Mutating a nanobody against a Corynebacterium transcriptional regulator

The target was a transcriptional regulator from Corynebacterium, or possibly one domain of it: MSRNHTREKFRKVRIDPGVIDQACTNLGLGDDKLGAKLRRSQTTIRQWRKGDTVPTASDLVRLQFLTGRPYSTMLICEDGGDDTDQVA

The starting nanobody, numbered sequentially along its chain, was: QVQLVESGGGLVQAGGSLRLSCTASGRTSSIEFVAWFRQAPGKEREFLATVEWESGGAYYMDSVKGRFTISRDKGKNTVYLQMDSLKPEDTAVYYCTALVNYRTPGIYWGQGTQVTVSS

The predicted pose of the binder on its target:
């Protein structure tokens, strides 16, 4: 579905990138090594940081373990996404 | 399920040492990581260190690196936190946690053990 100025944008959920920063700091690792610990590619970690993709519930459990952050603090809602971010 | 029991906490003078133990029971073959956290009264829970169960590889927060050592003994299903050069600021309840992956990842926590460092 193409972008249309007359359509309401849907709300987009993303990870707070500070969660990823804290996990990296706690382990002394960059995104590639953090990805390996989470069984994810470096590309996936970068996409999470940009808000292009959202971690799964299983990913958030692992991030909670590495950071100690409550689940309620990990995701934020943003106004407006583009049509290519359709919810599956 | 995994159960974790911490031990080794107590009262120690500043500059002293303590060794905490965390013994795991239950489905221990599914453990991926074991970590130590602490929480002082009125403060947020703080990650300290983690050890990879299979490799024994350890990772530390910079604030404890060089003073604390995490290790594991798979034969005893036990994880240790050796704490040296203790400071009054290390006073807290210390928690052992395990990341377990049986079909999906889950987190298990011990009951905690009190460490009190007197000046």
């Amino acid at each position: 579905m193409s972008r249309n100025h007359t359509r309401e944008k849907f709300r987009k959920v993303r990870i707070d990138p500070g969660v990823i920063d804290q996990a990296c700091t706690n382990l002394g690792l960059g995104d590639d090594k953090l990805g390996a610990k989470l069984r994810r590619s470096q590309t996936t970690i970068r996409q999470w940081r940009k808000g292009d993709t959202v971690p799964t519930a299983s990913d958030l459990v692992r991030l909670q373990f590495l950071t100690g952050r409550p689940y309620s603090t990990m995701l934020i809602c943003e106004d407006g996404g583009d049509d290519t971010d359709q919810v599956a | 399920q995994v159960q974790l029991v911490e031990s080794g906490g107590g009262l120690v003078q500043a500059g002293g040492s303590l060794r905490l133990s965390c013994t795991a029971s239950g489905r221990t073959s599914s453990i991926e990581f074991v970590a130590w956290f602490r929480q002082a009264p009125g403060k947020e829970r703080e990650f300290l260190a983690t050890v990879e169960w299979e490799s024994g590889g350890a990772y530390y927060m910079d604030s404890v690196k060089g003073r604390f050592t995490i290790s594991r003994d798979k034969g005893k299903n036990t994880v240790y936190l050796q704490m040296d050069s203790l400071k009054p600021e290390d006073t807290a309840v210390y928690y052992c946690t395990a990341l377990v992956n049986y079909r999906t990842p889950g987190i298990y926590w011990g009951q905690g053990t009190q460490v009190t460092v007197s000046s």

All structures and outcomes below were computed rather than measured, and remain unverified predictions.

The first mutant was I107W, in CDR3 of the nanobody, where Ile107 lay against the target's Val61, Gln64 and Phe65. It was predicted to bind far more weakly than the parent sequence, meaning the best design so far. No reliable pose emerged. Tryptophan may simply have been too bulky for a space that isoleucine fitted.

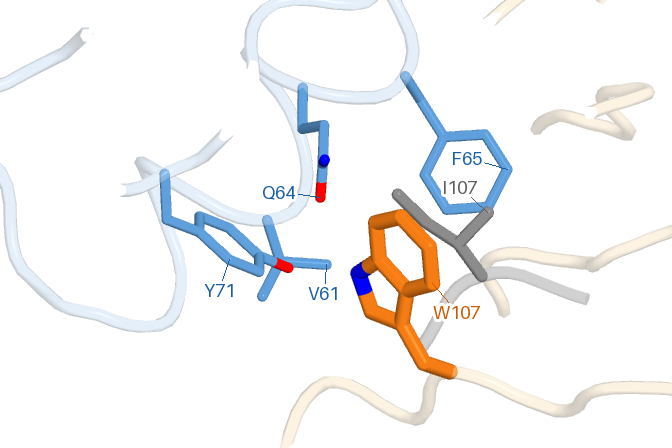
The I107W site with target Val61, Gln64, Phe65 and Tyr71, showing the old side chain in gray, the new in orange and the target's residues in blue. Here and below, any dashes link polar atoms that lie close in one sampled model; the discussion ignores those that don't recur across predictions.

P105L replaced a CDR3 proline that rested on target Ser58, Val61 and Arg62. Predicted binding was essentially unchanged, and the parent sequence stayed. Leucine kept Ser58 and Arg62 but left Val61, and the pose shifted. The nanobody's Phe33, Phe47 and Thr97 found new contacts while Phe37 and Phe47 gave up old ones, so gains and losses may have cancelled.

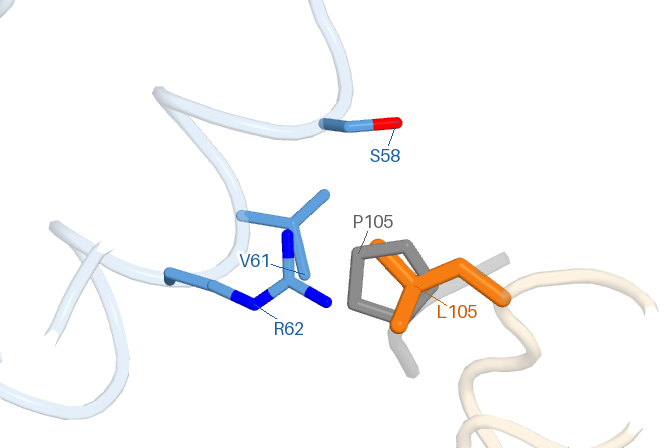
P105L beside target Ser58, Val61 and Arg62.

In F33W, the mutation fell on a CDR1 phenylalanine that packed against target Phe65. It was computed to be favorable and became the parent sequence. Trp33 retained Phe65 and also reached target Lys37, while the nanobody's Phe47 stopped packing on Leu66 and its Glu52 stopped packing on Lys37. The longer reach may have helped, although with contacts both gained and lost the cause was uncertain.

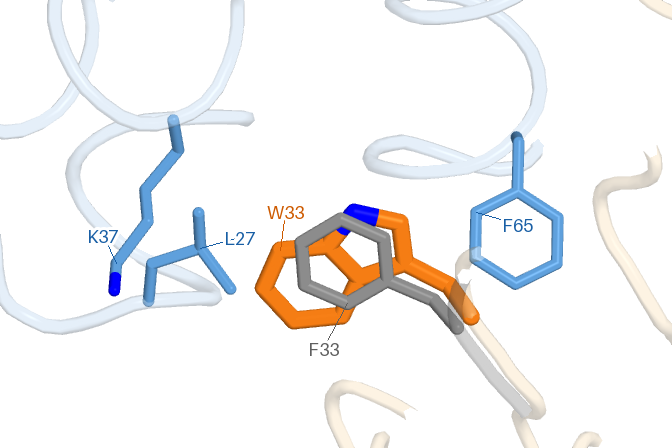
F33W with target Leu27, Lys37 and Phe65.

N101D put a negative charge on a CDR3 asparagine that only grazed target Arg62. The prediction showed no real change, and the mutation was not kept. Asp101 did form salt bridges with the target's Arg39 and Arg62. An exposed ion pair often repays little more than the cost of stripping water from its charges, which could explain the result.

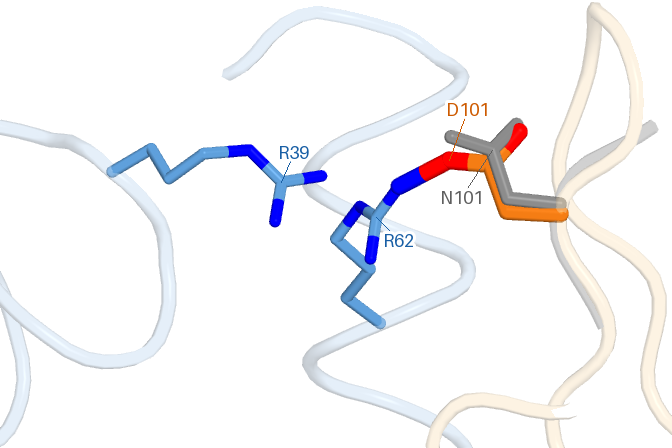
N101D with target Arg39 and Arg62.

The double mutant W33Y/L99Q altered Trp33, which touched target Lys37 and Phe65, and CDR3 Leu99, which touched target Arg62 and Phe65. A large predicted loss followed, and the nanobody could not be placed with confidence. Putting a polar amide beside the Phe65 ring was a plausible cause, but the two mutations could not be judged separately.

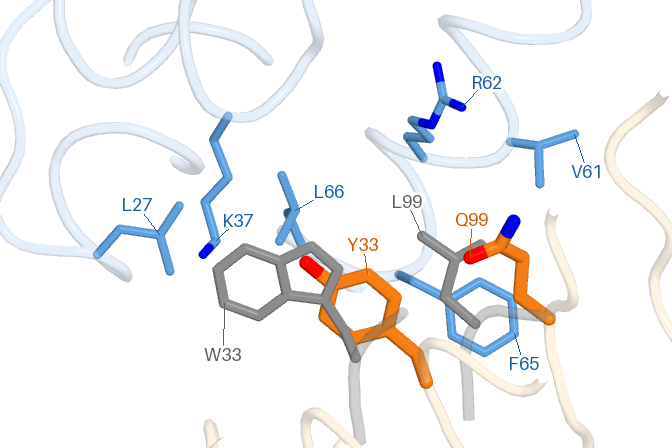
W33Y/L99Q among target Leu27, Lys37, Val61, Arg62, Phe65 and Leu66.

G57I/G106S replaced two glycines. Gly57, in CDR2, had no lasting contact with the target, and Gly106, in CDR3, brushed target Val61. The pair was predicted to boost binding, and both joined Trp33 in the parent sequence. Ile57 still made no consistent contact and Ser106 still only brushed Val61, though the nanobody's Glu52 resumed packing on target Lys37. These contacts explained little. Replacing glycines may have stiffened the loops, but neither mutation could be credited alone.

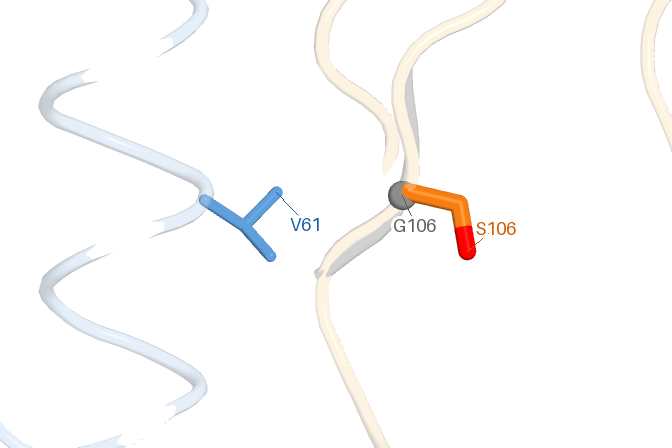
G106S next to target Val61.

P105S/S106W changed neighbors in CDR3: the proline lying on target Ser58, Val61 and Arg62, and the serine at the edge of Val61. This mutant was computed to be strongly unfavorable. Ser105 hydrogen-bonded to Ser58 and kept Val61 but lost Arg62, while Trp106 found no stable partner. The nanobody's Ile107 also slipped off target Gln64, although its Glu32 gained a salt bridge to Arg39. Thinner packing at 105, added bulk at 106, or both may have unsettled the loop.

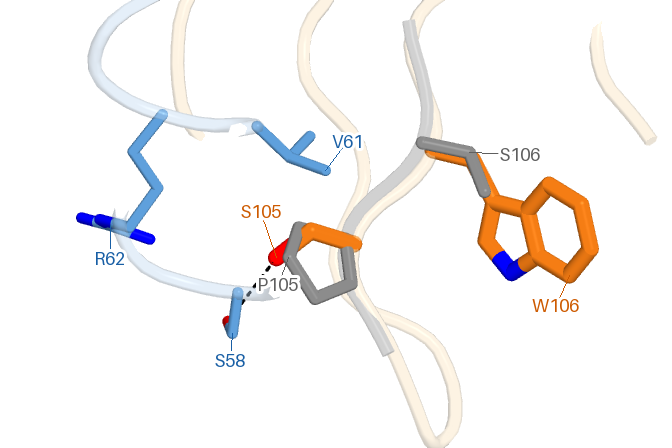
P105S/S106W with target Ser58, Val61 and Arg62.

E54D shortened an acidic CDR2 residue that had no persistent contact with the target. Binding was predicted to stay about level, so the parent sequence was retained. Asp54 also stood clear of the target, and keeping the same charge away from the interface presumably left little to change.

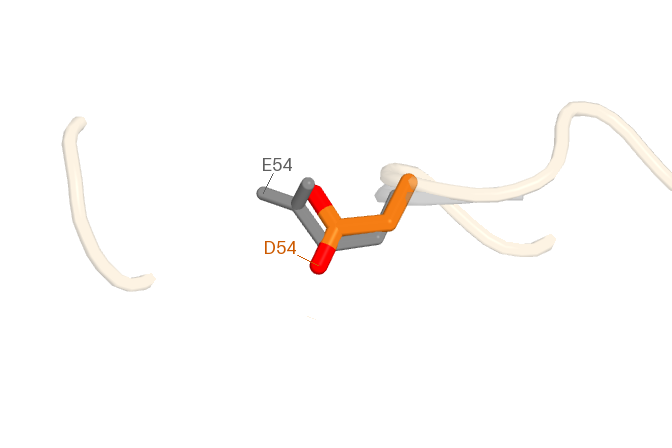
E54D, with no target residue near enough to be drawn.

W33Q exchanged the tryptophan lying against target Lys37 and Phe65 for glutamine. The computed effect was neutral, and Trp33 stayed. Gln33 packed on Phe65 alone, and Lys37 also lost its packing with the nanobody's Glu52 and its hydrogen bond with Tyr59. The contacts did not explain why this cost so little, but the result suggested that position 33 did not need an aromatic ring.

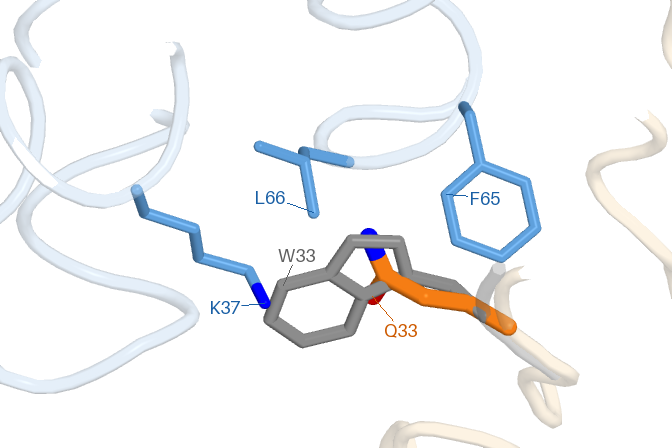
W33Q with target Lys37, Phe65 and Leu66.

L99F introduced a ring in place of the leucine that sat on target Arg62 and Phe65. It was predicted to diminish binding. Phe99 kept both contacts and added Val61, and the nanobody's Glu32 gained a salt bridge to Arg39. However, its Pro105 came off Arg62 and its Glu52 no longer packed on Lys37. The ring probably crowded its neighbors, so touching more of the target did not mean fitting better.

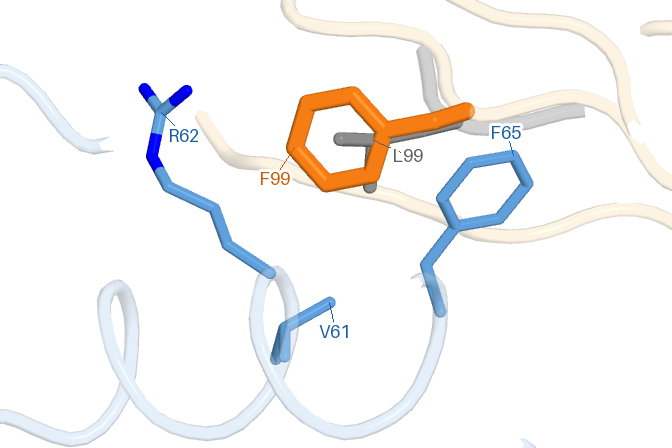
L99F against target Val61, Arg62 and Phe65.

V34Q/S106I changed two peripheral residues, CDR1 Val34, which skimmed target Phe65, and Ser106, which skimmed target Val61. The outcome was a predicted loss. Both new side chains remained marginal contacts, and the nanobody's Glu32 gained a salt bridge to Arg39, so the interface offered no explanation. Position 34 usually points into a nanobody's core, where glutamine might fit poorly, but its effect was not isolated.

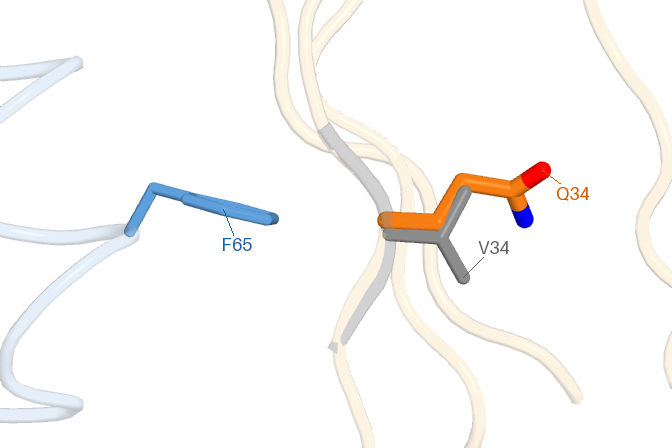
V34Q near target Phe65.

V34I/L99F combined a small enlargement of Val34, at the fringe of target Phe65, with phenylalanine in place of the leucine on target Arg62 and Phe65. This mutant was predicted to bind more weakly. Ile34 remained at the fringe, Phe99 again added Val61, and the nanobody's Pro105 and Glu52 lost the same packing as before. The resemblance to L99F alone suggested that the ring was responsible and that isoleucine did not compensate.

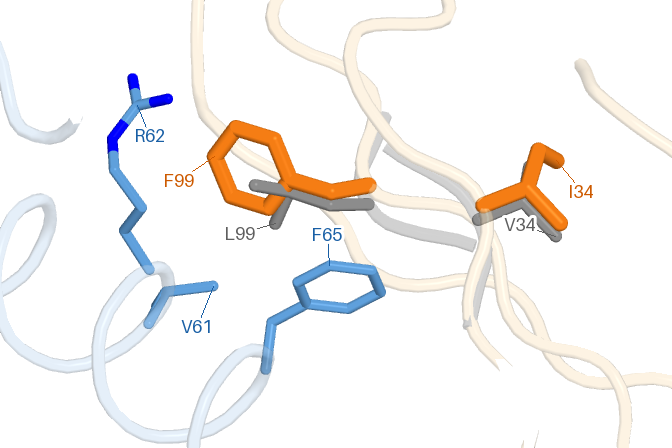
V34I/L99F with target Val61, Arg62 and Phe65.

L99D placed an acid where leucine had packed on target Arg62 and Phe65. It was predicted to diminish binding severely, and no trustworthy pose was found. Although the nearby arginine offered an opposite charge, aspartate would have removed nonpolar surface and pressed a carboxylate toward Phe65. The site appeared to need a hydrophobic side chain more than a charge partner.

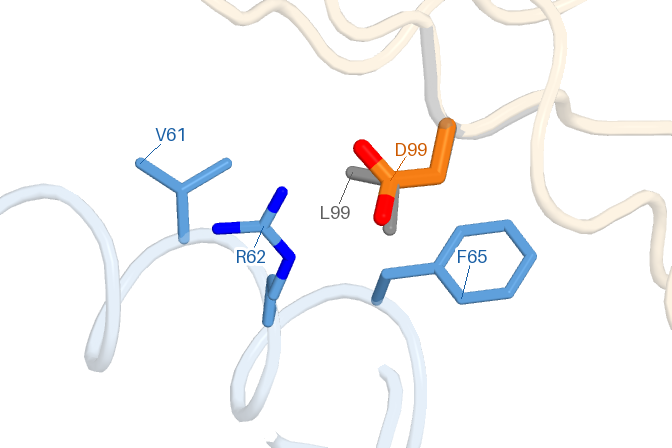
L99D laid onto the parent sequence's pose, with target Val61, Arg62 and Phe65.

Y59W enlarged a CDR2 tyrosine that packed on target Leu27 and Leu29 and hydrogen-bonded to Lys37. The mutation was computed to be highly unfavorable. Trp59 stayed on Leu27 and hydrogen-bonded to its backbone, but lost both Leu29 and Lys37. Tyrosine's shape and terminal hydroxyl seemed to let it span the leucines and the lysine in a way that the broader indole could not.

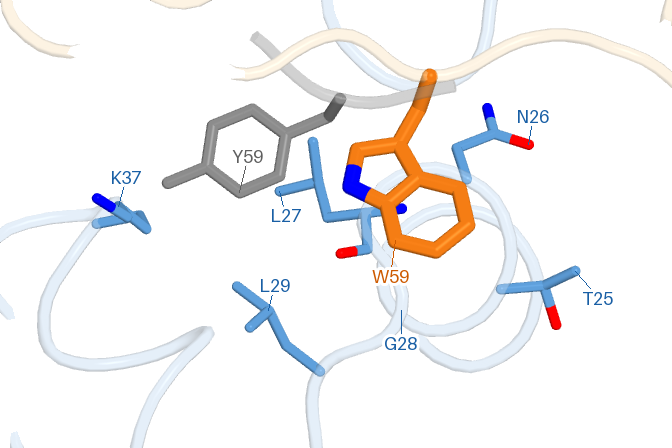
Y59W with target Thr25, Asn26, Leu27, Gly28, Leu29 and Lys37.

W33D swapped the tryptophan on target Lys37 and Phe65 for a short acid. The mutant was predicted to bind more tightly and became the parent sequence, keeping Ile57 and Ser106. Asp33 formed a salt bridge with Lys37 while still packing on Phe65. Elsewhere on the nanobody, Phe47 reached target Leu27 and Met61 made a backbone-to-backbone hydrogen bond with Asn26. Tyr59 traded its hydrogen bond to Lys37 for packing, and Glu52 ceased packing there. Since uncharged glutamine had brought no gain, the negative charge was the likely advantage.

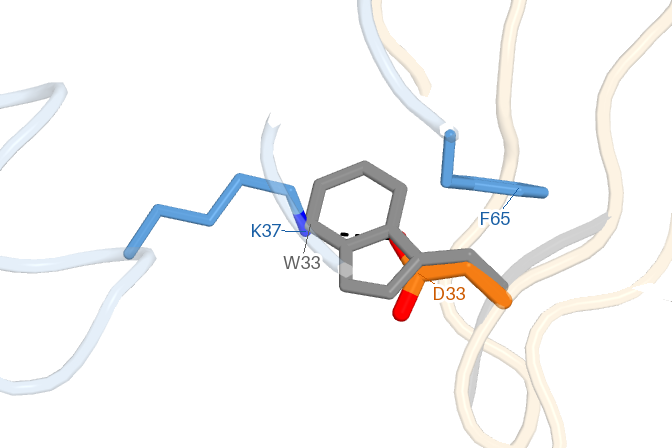
W33D with target Lys37 and Phe65.

E52N/L99Y replaced CDR2 Glu52, which formed a salt bridge with target Lys37, and Leu99, which lay on target Arg62 and Phe65. The predicted loss was large. Asn52 made no steady contact, while Tyr99 touched Val61, Arg62 and Phe65, and the nanobody's Thr97 reached Phe65. Both the missing salt bridge and another ring at position 99 could have contributed, in unknown proportions.

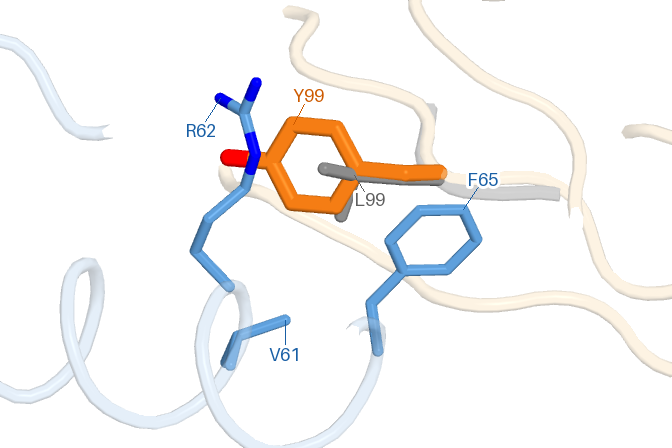
L99Y against target Val61, Arg62 and Phe65.

D33E lengthened the aspartate that paired with target Lys37 and packed on Phe65. It made no appreciable difference to predicted binding, and Asp33 was kept. Glu33 preserved both interactions, which supported the inference that charge mattered more here than exact length.

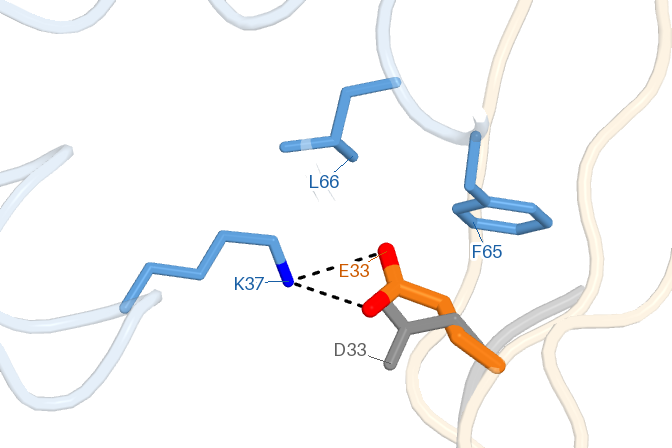
D33E with target Lys37, Phe65 and Leu66.

S106L put leucine in place of the serine that lightly touched target Val61. Computed binding held steady, and the parent sequence was unchanged. Leu106 touched Val61 just as lightly, so the extra nonpolar surface apparently found nothing to bury itself against.

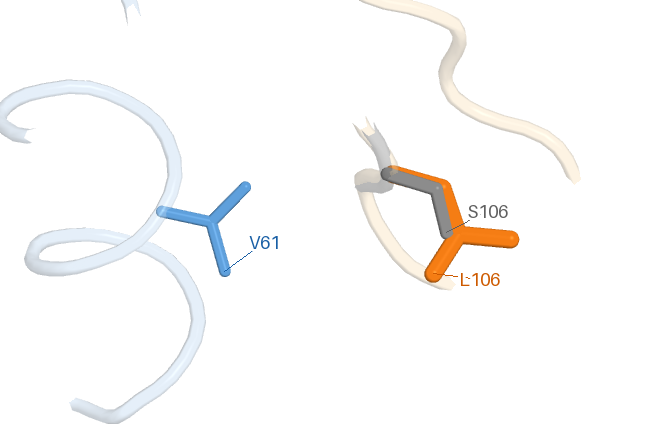
S106L beside target Val61.

The best design overall was F33D/G57I/G106S, which had a confidently modelled interface and was predicted to bind far more tightly than the starting nanobody: QVQLVESGGGLVQAGGSLRLSCTASGRTSSIEDVAWFRQAPGKEREFLATVEWESGIAYYMDSVKGRFTISRDKGKNTVYLQMDSLKPEDTAVYYCTALVNYRTPSIYWGQGTQVTVSS

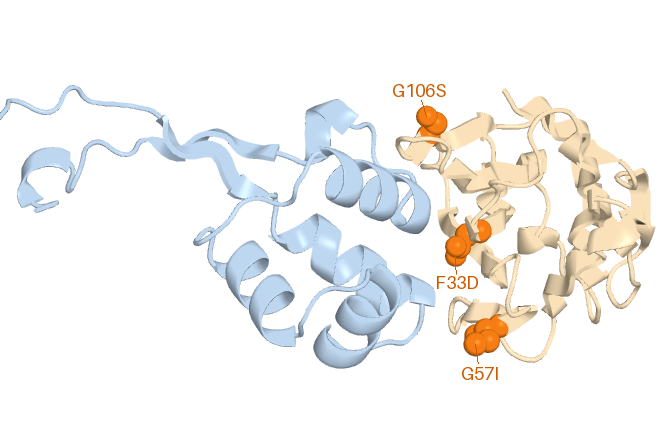
The whole final complex, with the target in pale blue, the nanobody in pale orange and the side chains that differ from the start as orange spheres.

Taken together, the predictions favored a close hydrophobic fit around the target's Val61, Arg62 and Phe65. The nanobody supplied it with Leu99, Pro105 and Ile107, supported by Ala35 on Phe65 and by a salt bridge from Glu32 to Arg62. Medium-sized aliphatic side chains suited positions 99 and 107, and position 105 accepted proline or leucine.

Around target Lys37, the predictions favored negative charge: aspartate or glutamate at nanobody position 33, alongside Glu52. They also favored tyrosine at 59, spanning Lys37, Leu27 and Leu29. The framework completed the interface, with Phe47 on target Asn26 and Leu27, Met61 on Thr25 and Asn26, and Phe37 on Thr67 and Gly68. Ile57 and Ser106 helped as a pair, for reasons the contacts left unclear.

The changes to avoid, by these predictions, were aromatic or polar residues at 99 and tryptophan at 59 or 107. Extra salt bridges from position 101 and extra nonpolar bulk at 106 offered no predicted gain.